Nanobody substitutions at the interface with a Fodinibius TIGR03067 protein

A lone lysine stands out in a binding site made largely of glutamates and nonpolar side chains. The site belongs to the target, a TIGR03067 domain-containing protein from Fodinibius, and the binder is a nanobody. All structures and binding effects here are model predictions, not experimental findings.

Target sequence, possibly a single domain: MKYLILLLVCVAVSCQSNDQRLEEGRWIGSLSPMSHPDMENPVAYAVSYNENDELEIILIGPSGDPIQTRKPELKADTLTFSFKEPEEQVFLNCKLVREQSAFSGKCTDMEGKWAQFTMNPPQ

Starting nanobody: QVQLQESGGGLVQAGGSLRLSCAVSGSSVSDLFMGWYRQAPGKQREFVASISADGSTDYRDSVKGRFTISRDNAKNTVYLQMNSLKPEDTAVYYCNAERPSRASFLGVKSYWGQGTQVTVSS

Predicted complex (target, then binder):
């Protein structure tokens, strides 16, 4: 009985909100640039955790070439990361918010250009 | 290849007006997402105004009501009409075009002009 009460208090206060992990594997979605919002280009996300239990995300676009993201971090329902777009040579900062099991949001460069990204869990 | 040539910059007193032009070659301006950006010395280049292929426009808050972006398809040219100019509008103004591109991860290719200087004296 004492341990059940302690478990309920821990779950109610903080433990529930701090231990979310992304399912490892291939997440899929689309991106739509602000300049052409009716365009939907496919994007894949290779999600894994390294030996130190740190989140890693690799982006895979239409060309198939992988792009290593920088500082991927899941904090509550918000996934943040950045990457360098190889063709335009610009840095993008991404903020995706979870709704149910999927994430969506914007990746924005330093000049305020952005694209909408979606990220759906593995099936 | 899309090429962009800005003109119409210069020196103007505060409260004055200028019209910038961006001549587009290598594509029809009606197929492009066009924009104006500006860069003051020591600052990052910042968004000013845009016009989409369908004619929808957007503006930086600090220029709304003073600046108007427009497009002339027959001349293949985009304009920025700048009214009620302030010293803080002093910058190099750049024309920008974006088109769809399957080669880009973002699905677009961006093109820039050389810029035109706007100086607003107090």
């Amino acid at each position: 009985m004492k341990y059940l009460i302690l478990l309920l208090v821990c779950v109610a206060v903080s433990c529930q909100s701090n231990d979310q992990r992304l399912e490892e594997g291939r997440w899929i979605g689309s991106l739509s640039p602000m300049s052409h919002p009716d365009m939907e280009n496919p994007v894949a996300y290779a999600v894994s955790y390294n030996e130190n239990d740190e989140l890693e995300i690799i982006l895979i676009g239409p060309s198939g070439d992988p792009i290593q993201t920088r500082k991927p971090e899941l904090k509550a329902d918000t996934l943040t990361f950045s990457f360098k777009e190889p063709e335009e040579q610009v840095f993008l900062n991404c903020k995706l918010v979870r709704e149910q099991s999927a994430f969506s949001g914007k990746c924005t460069d330093m000049e305020g250009k952005w694209a909408q990204f979606t990220m759906n869990p593995p099936q | 290849q899309v090429q962009l040539q800005e003109s119409g910059g210069g020196l103007v007193q505060a409260g004055g007006s200028l019209r910038l032009s961006c001549a587009v070659s290598g594509s029809s301006v009606s197929d492009l997402f066009m924009g104006w950006y500006r860069q003051a010395p020591g600052k990052q280049r910042e968004f000013v105004a845009s016009i989409s292929a369908d004619g929808s426009t957007d503006y930086r808050d600090s220029v709304k009501g003073r600046f108007t972006i427009s497009r002339d398809n027959a001349k293949n040219t985009v304009y920025l009409q700048m009214n009620s100019l302030k010293p803080e509008d002093t910058a190099v103004y750049y024309c920008n075009a974006e088109r769809p591109s399957r080669a880009s991860f973002l699905g677009v290719k961006s093109y820039w002009g050389q810029g035109t200087q706007v100086t607003v004296s107090s």

Numbering runs sequentially along each chain, without an antibody scheme. The lysine is target K113, met at the start by binder Y37 and W112 from the framework and N96 and E98 from CDR3. The rest of CDR3 spreads over neighboring strands and loops. Each step alters the reference, meaning the best design so far, and is compared with it.

L106Y, in the binder's CDR3, is predicted to disfavor binding. The leucine rests against target L92. Tyrosine keeps that contact, adds target L31, E85 and A115, and makes a backbone hydrogen bond to N41, while binder R45 loses its salt bridge to target E111. The wider contact brings no benefit, perhaps because the larger ring shifts the binder's seating.

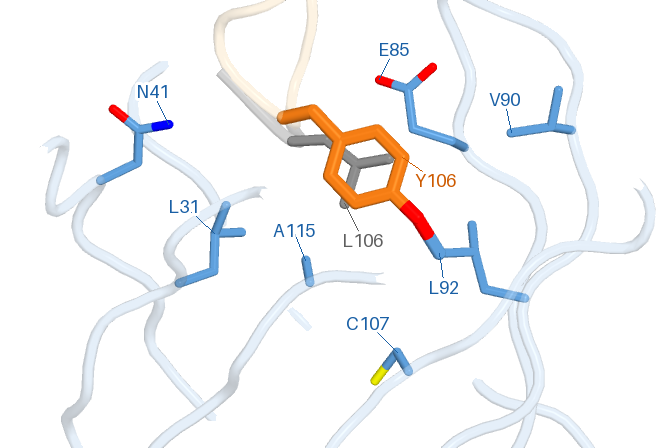
L106Y beside target L31, N41, E85 and L92, with the old side chain gray, the new one orange and target residues blue. Here and below, any dashes link polar atoms that lie close in one sampled model; the text goes by what most predictions agree on, which may be fewer bonds.

Carrying F105S, the binder forms a weaker predicted interaction than the reference does. This CDR3 phenylalanine sits in a hydrophobic pocket that includes target L31, V43, L59, I67, F83 and F117. Serine retains only the contact and backbone hydrogen bond with target E85. New hydrogen bonds from binder S104 apparently cannot make up for the vacated pocket.

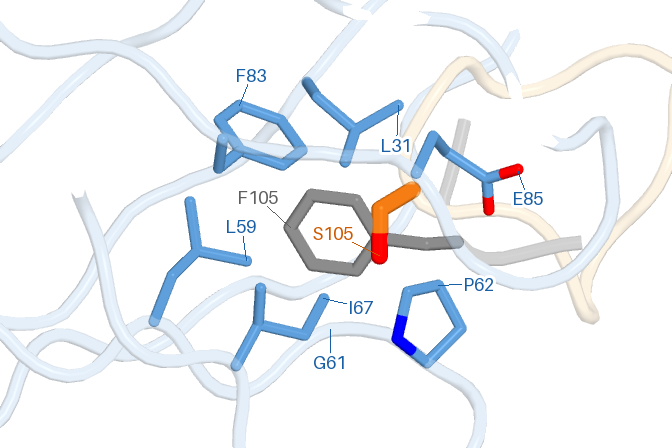
F105S among target L31, L59, I67, F83 and E85.

In silico, the affinity of the variant with E98W and S104R, both in CDR3, declines steeply. Binder E98 hydrogen-bonds to target S35 and forms a salt bridge with K113, whereas S104 only grazes target E85, E87 and E88. The variant cannot be placed reliably. Losing the acid is a plausible cause, but the two substitutions cannot be separated.

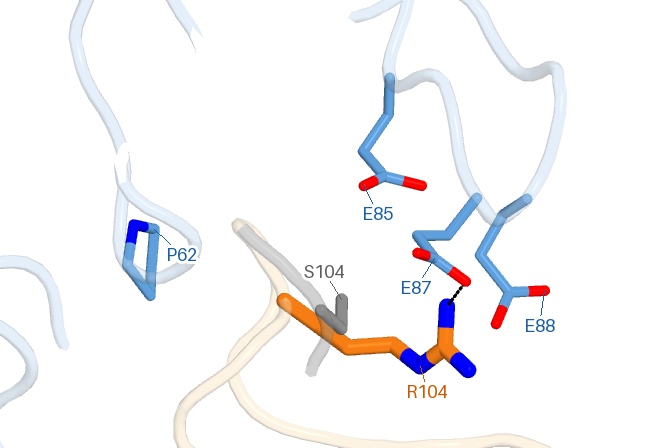
S104R near target P62, E85, E87 and E88.

The sequence containing P100V is predicted to bind more tightly and becomes the reference. Both proline and valine at this CDR3 position lie against target H36 and M39. Elsewhere, binder L106 gains a backbone hydrogen bond to target N41, and a hydrogen bond from binder W112 to target E111 replaces the R45 salt bridge. Valine may keep the nonpolar contact while freeing the backbone from proline's ring.

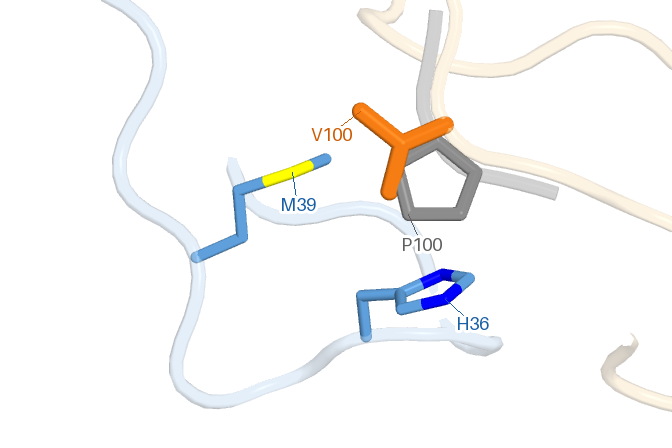
P100V against target H36 and M39.

L106Y, now on the V100 background, strongly disfavors binding in the model. Here the leucine already reaches target L31, E85, L92 and F117 and bonds to N41. Tyrosine merely trades F117 for A115, and binder F105 loses target V43 and L59. The bulkier ring seems to disturb its neighbor's fit in the pocket.

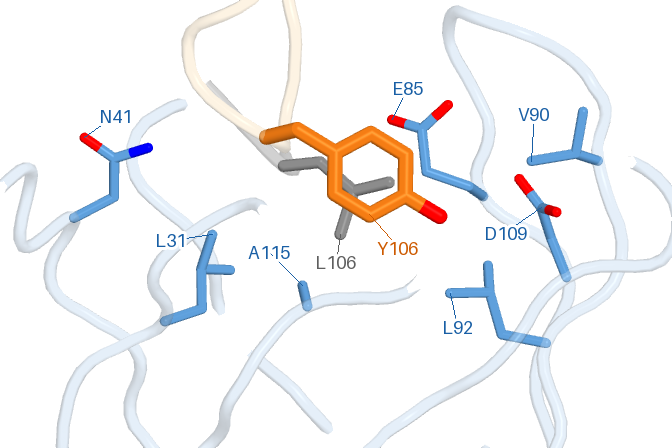
L106Y among target L31, N41, E85, L92 and A115.

With S110H, the binder's computed interaction is much weaker than that of the reference. This serine, near the end of CDR3, makes a backbone hydrogen bond to target E88. Histidine leans on E88 and hydrogen-bonds to target K113, but the backbone bond disappears, as does the close contact between binder E98 and K113. There may be too little room for a larger side chain.

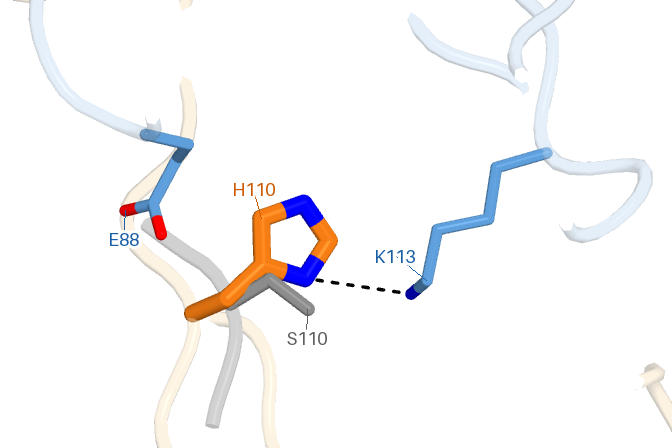
S110H between target E88 and K113.

Modelled affinity falls for the variant combining A103P and S110T in CDR3. Proline, like alanine, only brushes target E87. Threonine touches target K113 and, like histidine, gives up the backbone bond to E88. That loss is the more visible explanation, although a loop stiffened by proline could also contribute.

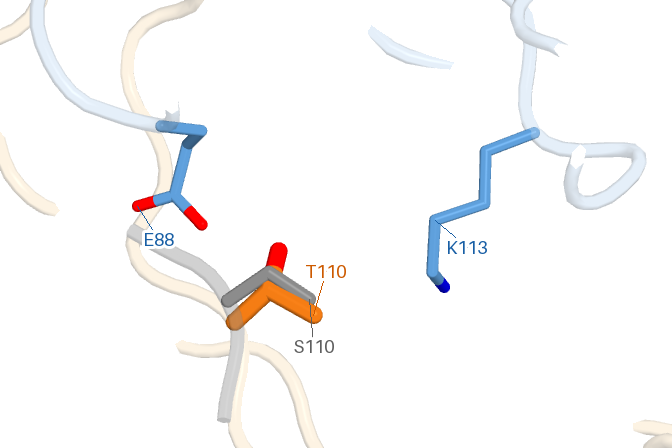
S110T next to target E88 and K113.

The sequence containing S104K is expected to bind about as tightly as the reference, which stays in place. Serine's hydrogen bond to target E85 gives way to a salt bridge with E87 and a backbone bond to N41, while binder L106 loses its own bond to N41. Lysine suits this acidic loop, but the exchange seems to yield no net gain.

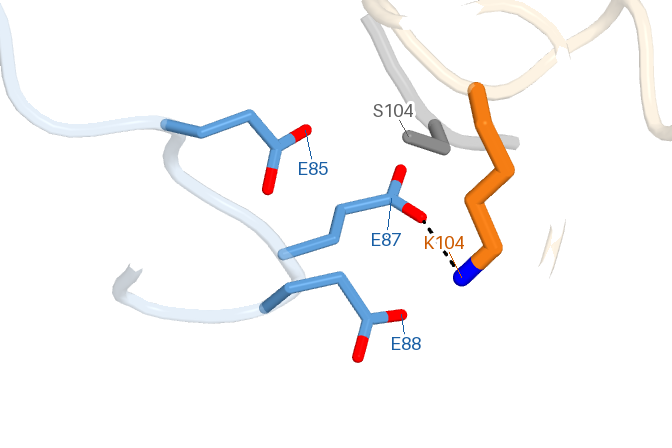
S104K near target E85, E87 and E88.

A103G, within the binder's contact loop, is predicted to favor binding and is carried forward. Alanine skims target E87, and glycine is similarly peripheral, near P62, S63 and E87. The difference lies next door, where binder S104 and F105 gain backbone hydrogen bonds to target N41 as L106 loses its own. Glycine probably permits a turn that seats the loop better.

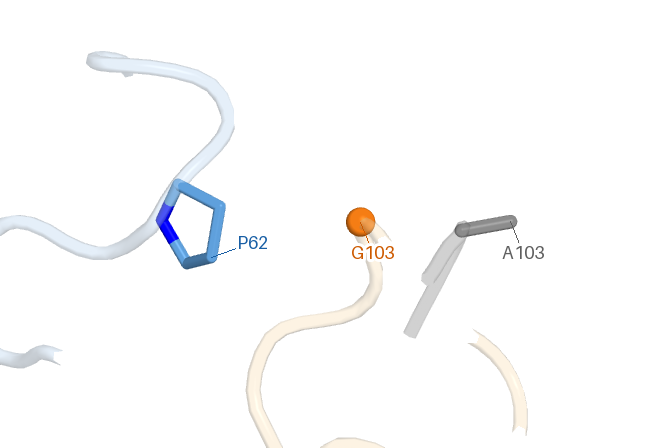
A103G near target P62, with the old binder laid onto the new pose.

Carrying V108L, the binder has a far weaker predicted interaction than the reference. Both side chains at this CDR3 position contact target P33 and H36, so the extra carbon finds no new partner. Binder Y37, F47 and E98 lose close contact with target G112, M34 and S35, respectively. Despite polar gains at binder R45 and N96, the longer side chain may push the surfaces apart.

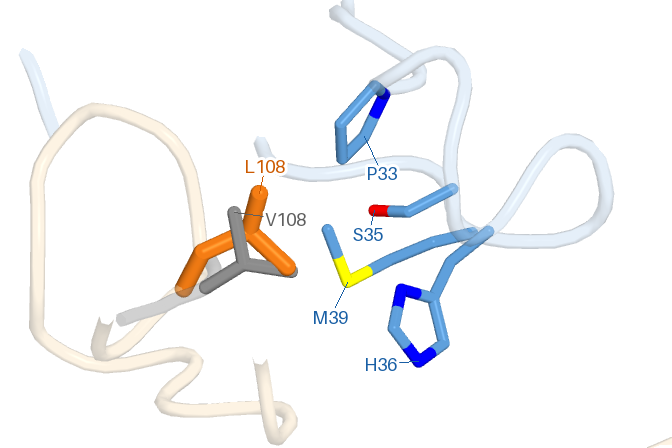
V108L beside target P33, S35, H36 and M39.

In silico, the F105I variant's affinity drops below that of the reference. Isoleucine still meets target V43, L59, G61 and I67, but no longer reaches L31, F83 or F117. Taken with the serine result, this suggests that the pocket needs the size and shape of the ring as well as its hydrophobicity.

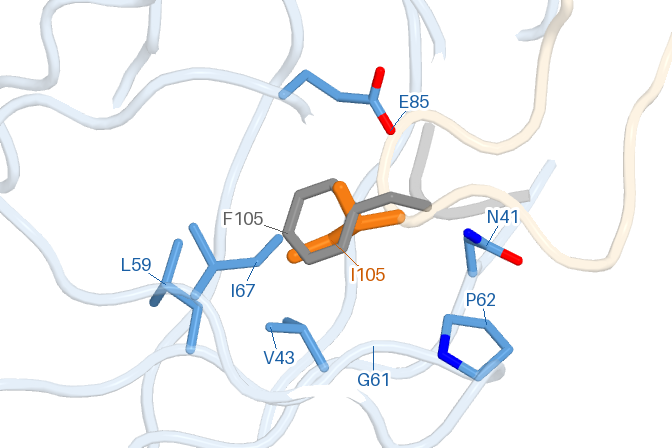
F105I among target V43, L59, G61, I67 and E85.

The sequence containing F33W in CDR1 and E98D in CDR3 is predicted to bind more tightly, making it the new reference. Tryptophan extends phenylalanine's contact with target S35 to M34. Aspartate preserves the hydrogen bond to S35 and the salt bridge to target K113, and binder N96 gains a hydrogen bond to that lysine. The broader ring, the shorter acid or both could be responsible.

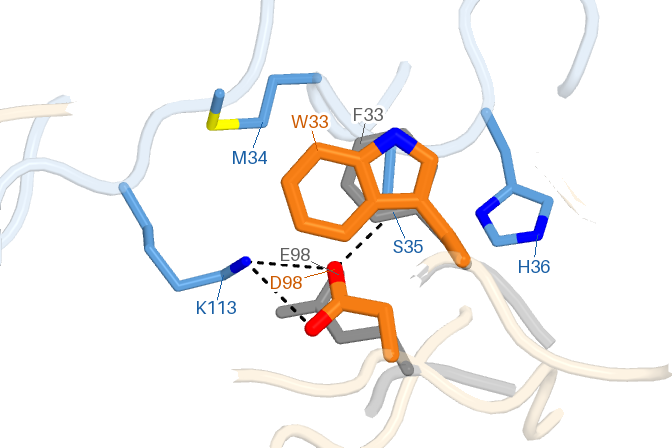
F33W and E98D beside target M34, S35, H36 and K113.

L106P, in CDR3, heavily disfavors binding in the prediction. In this reference, the leucine touches target E85 and makes a backbone hydrogen bond to N41. With proline, no dependable complex emerges. Proline lacks an amide hydrogen and restricts the backbone, either of which could upset the loop beside binder F105.

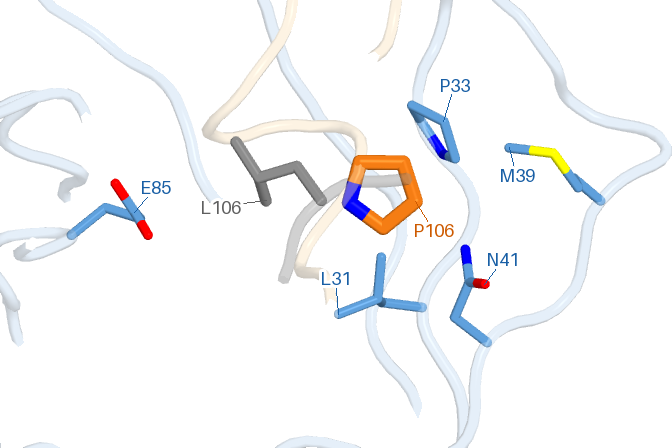
L106P near target L31, P33, M39, N41 and E85.

With D98L, the binder's modelled interaction is much weaker than that of the reference. Leucine lies against target S35 and K113 but can form neither aspartate's hydrogen bond nor its salt bridge. Binder Y37 and N96 also lose close contact with the lysine. Because leucine is close to aspartate in shape, this single substitution points to the carboxylate as the feature that matters.

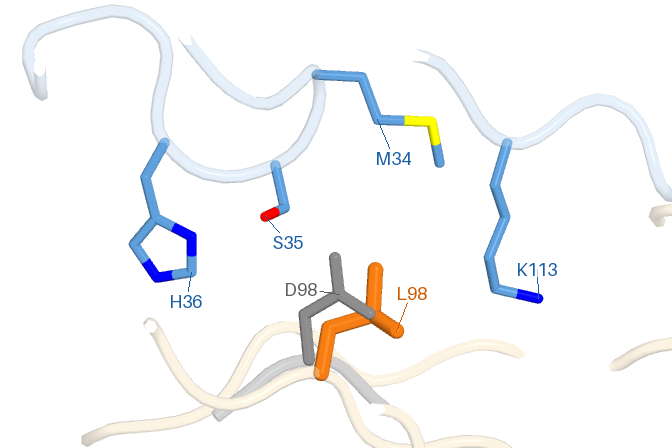
D98L beside target M34, S35, H36 and K113.

Computed affinity declines sharply for the variant with S104Y and G107P, both in CDR3. Binder S104 rests on target E87, and G107 lies at the fringe of target M39 and N41. The model finds no trustworthy arrangement for the variant. Since position 104 accepts a long lysine, proline in place of a flexible glycine is the likelier culprit, though neither substitution is tested alone.

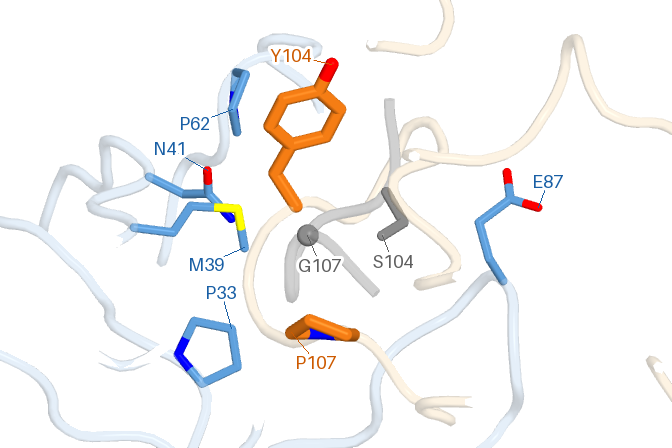
S104Y and G107P near target P33, M39, N41, P62 and E87.

The sequence containing F105S and G107L is predicted to bind far more loosely, and its position on the target is uncertain. Serine removes the ring from the hydrophobic pocket, which is already unfavorable by itself on the starting design. Leucine adds bulk where glycine passes target M39 and N41 and may compound the loss, but its share is unknown.

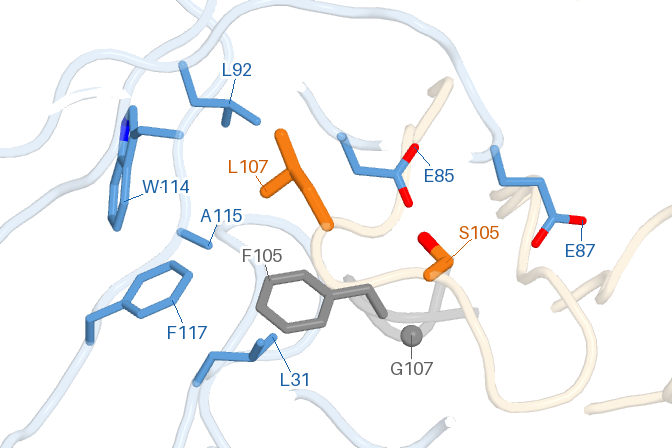
F105S and G107L near target L31, E85, E87, L92 and F117.

S110E, at the base of CDR3, is predicted to strongly disfavor binding. The serine holds the backbone hydrogen bond to target E88, and the glutamate variant has no reliable placement. Glutamate might pair with target K113, but it also brings a negative charge toward E88. As with histidine and threonine, added size may be a problem, here possibly joined by repulsion.

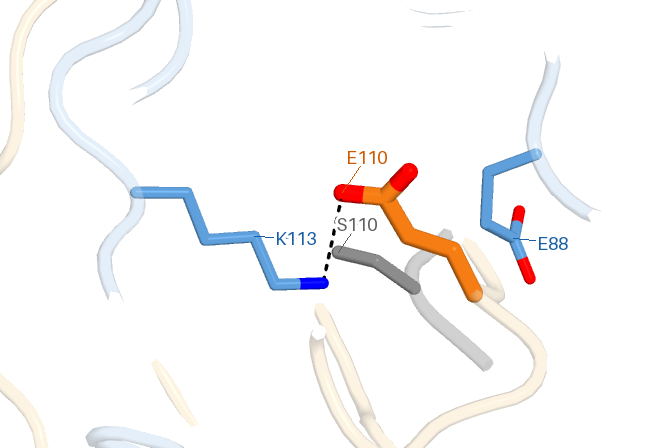
S110E near target E88 and K113.

The best design overall carries F33W, E98D, P100V and A103G. Its predicted binding is far better than that of the starting nanobody, and its interface is modelled with confidence.

Final nanobody: QVQLQESGGGLVQAGGSLRLSCAVSGSSVSDLWMGWYRQAPGKQREFVASISADGSTDYRDSVKGRFTISRDNAKNTVYLQMNSLKPEDTAVYYCNADRVSRGSFLGVKSYWGQGTQVTVSS

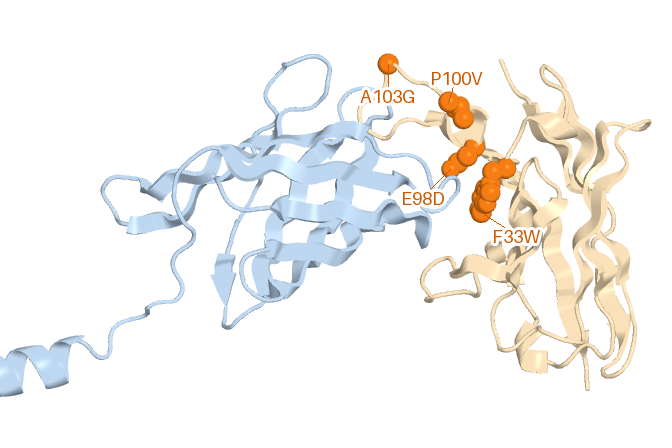
The whole final complex, with the target pale blue, the binder pale orange and side chains that differ from the start as orange spheres.

The predictions favor a binder that holds two parts of this target at once. One is the pocket formed by target L31, V43, L59, I67, F83 and F117, which prefers phenylalanine at binder position 105 to isoleucine or serine. The other is target K113 with nearby S35, which calls for an acid at binder position 98, supported by N96, Y37 and W112. Aspartate serves well there alongside a tryptophan at binder position 33 that covers target M34 and S35.

Around these anchors, the models favor modest side chains. Valines at binder positions 100 and 108 suit the patch of target P33, H36 and M39. Glycine at 103 and leucine at 106 suit the loop that passes target N41, and serine at 110 preserves the backbone bond to target E88. Binder position 104 accepts serine or lysine about equally. The changes to avoid are a nonpolar residue at 98, tyrosine or proline at 106, and added bulk at 108 or 110. Binder G107 is best left alone, though the evidence comes only from paired substitutions.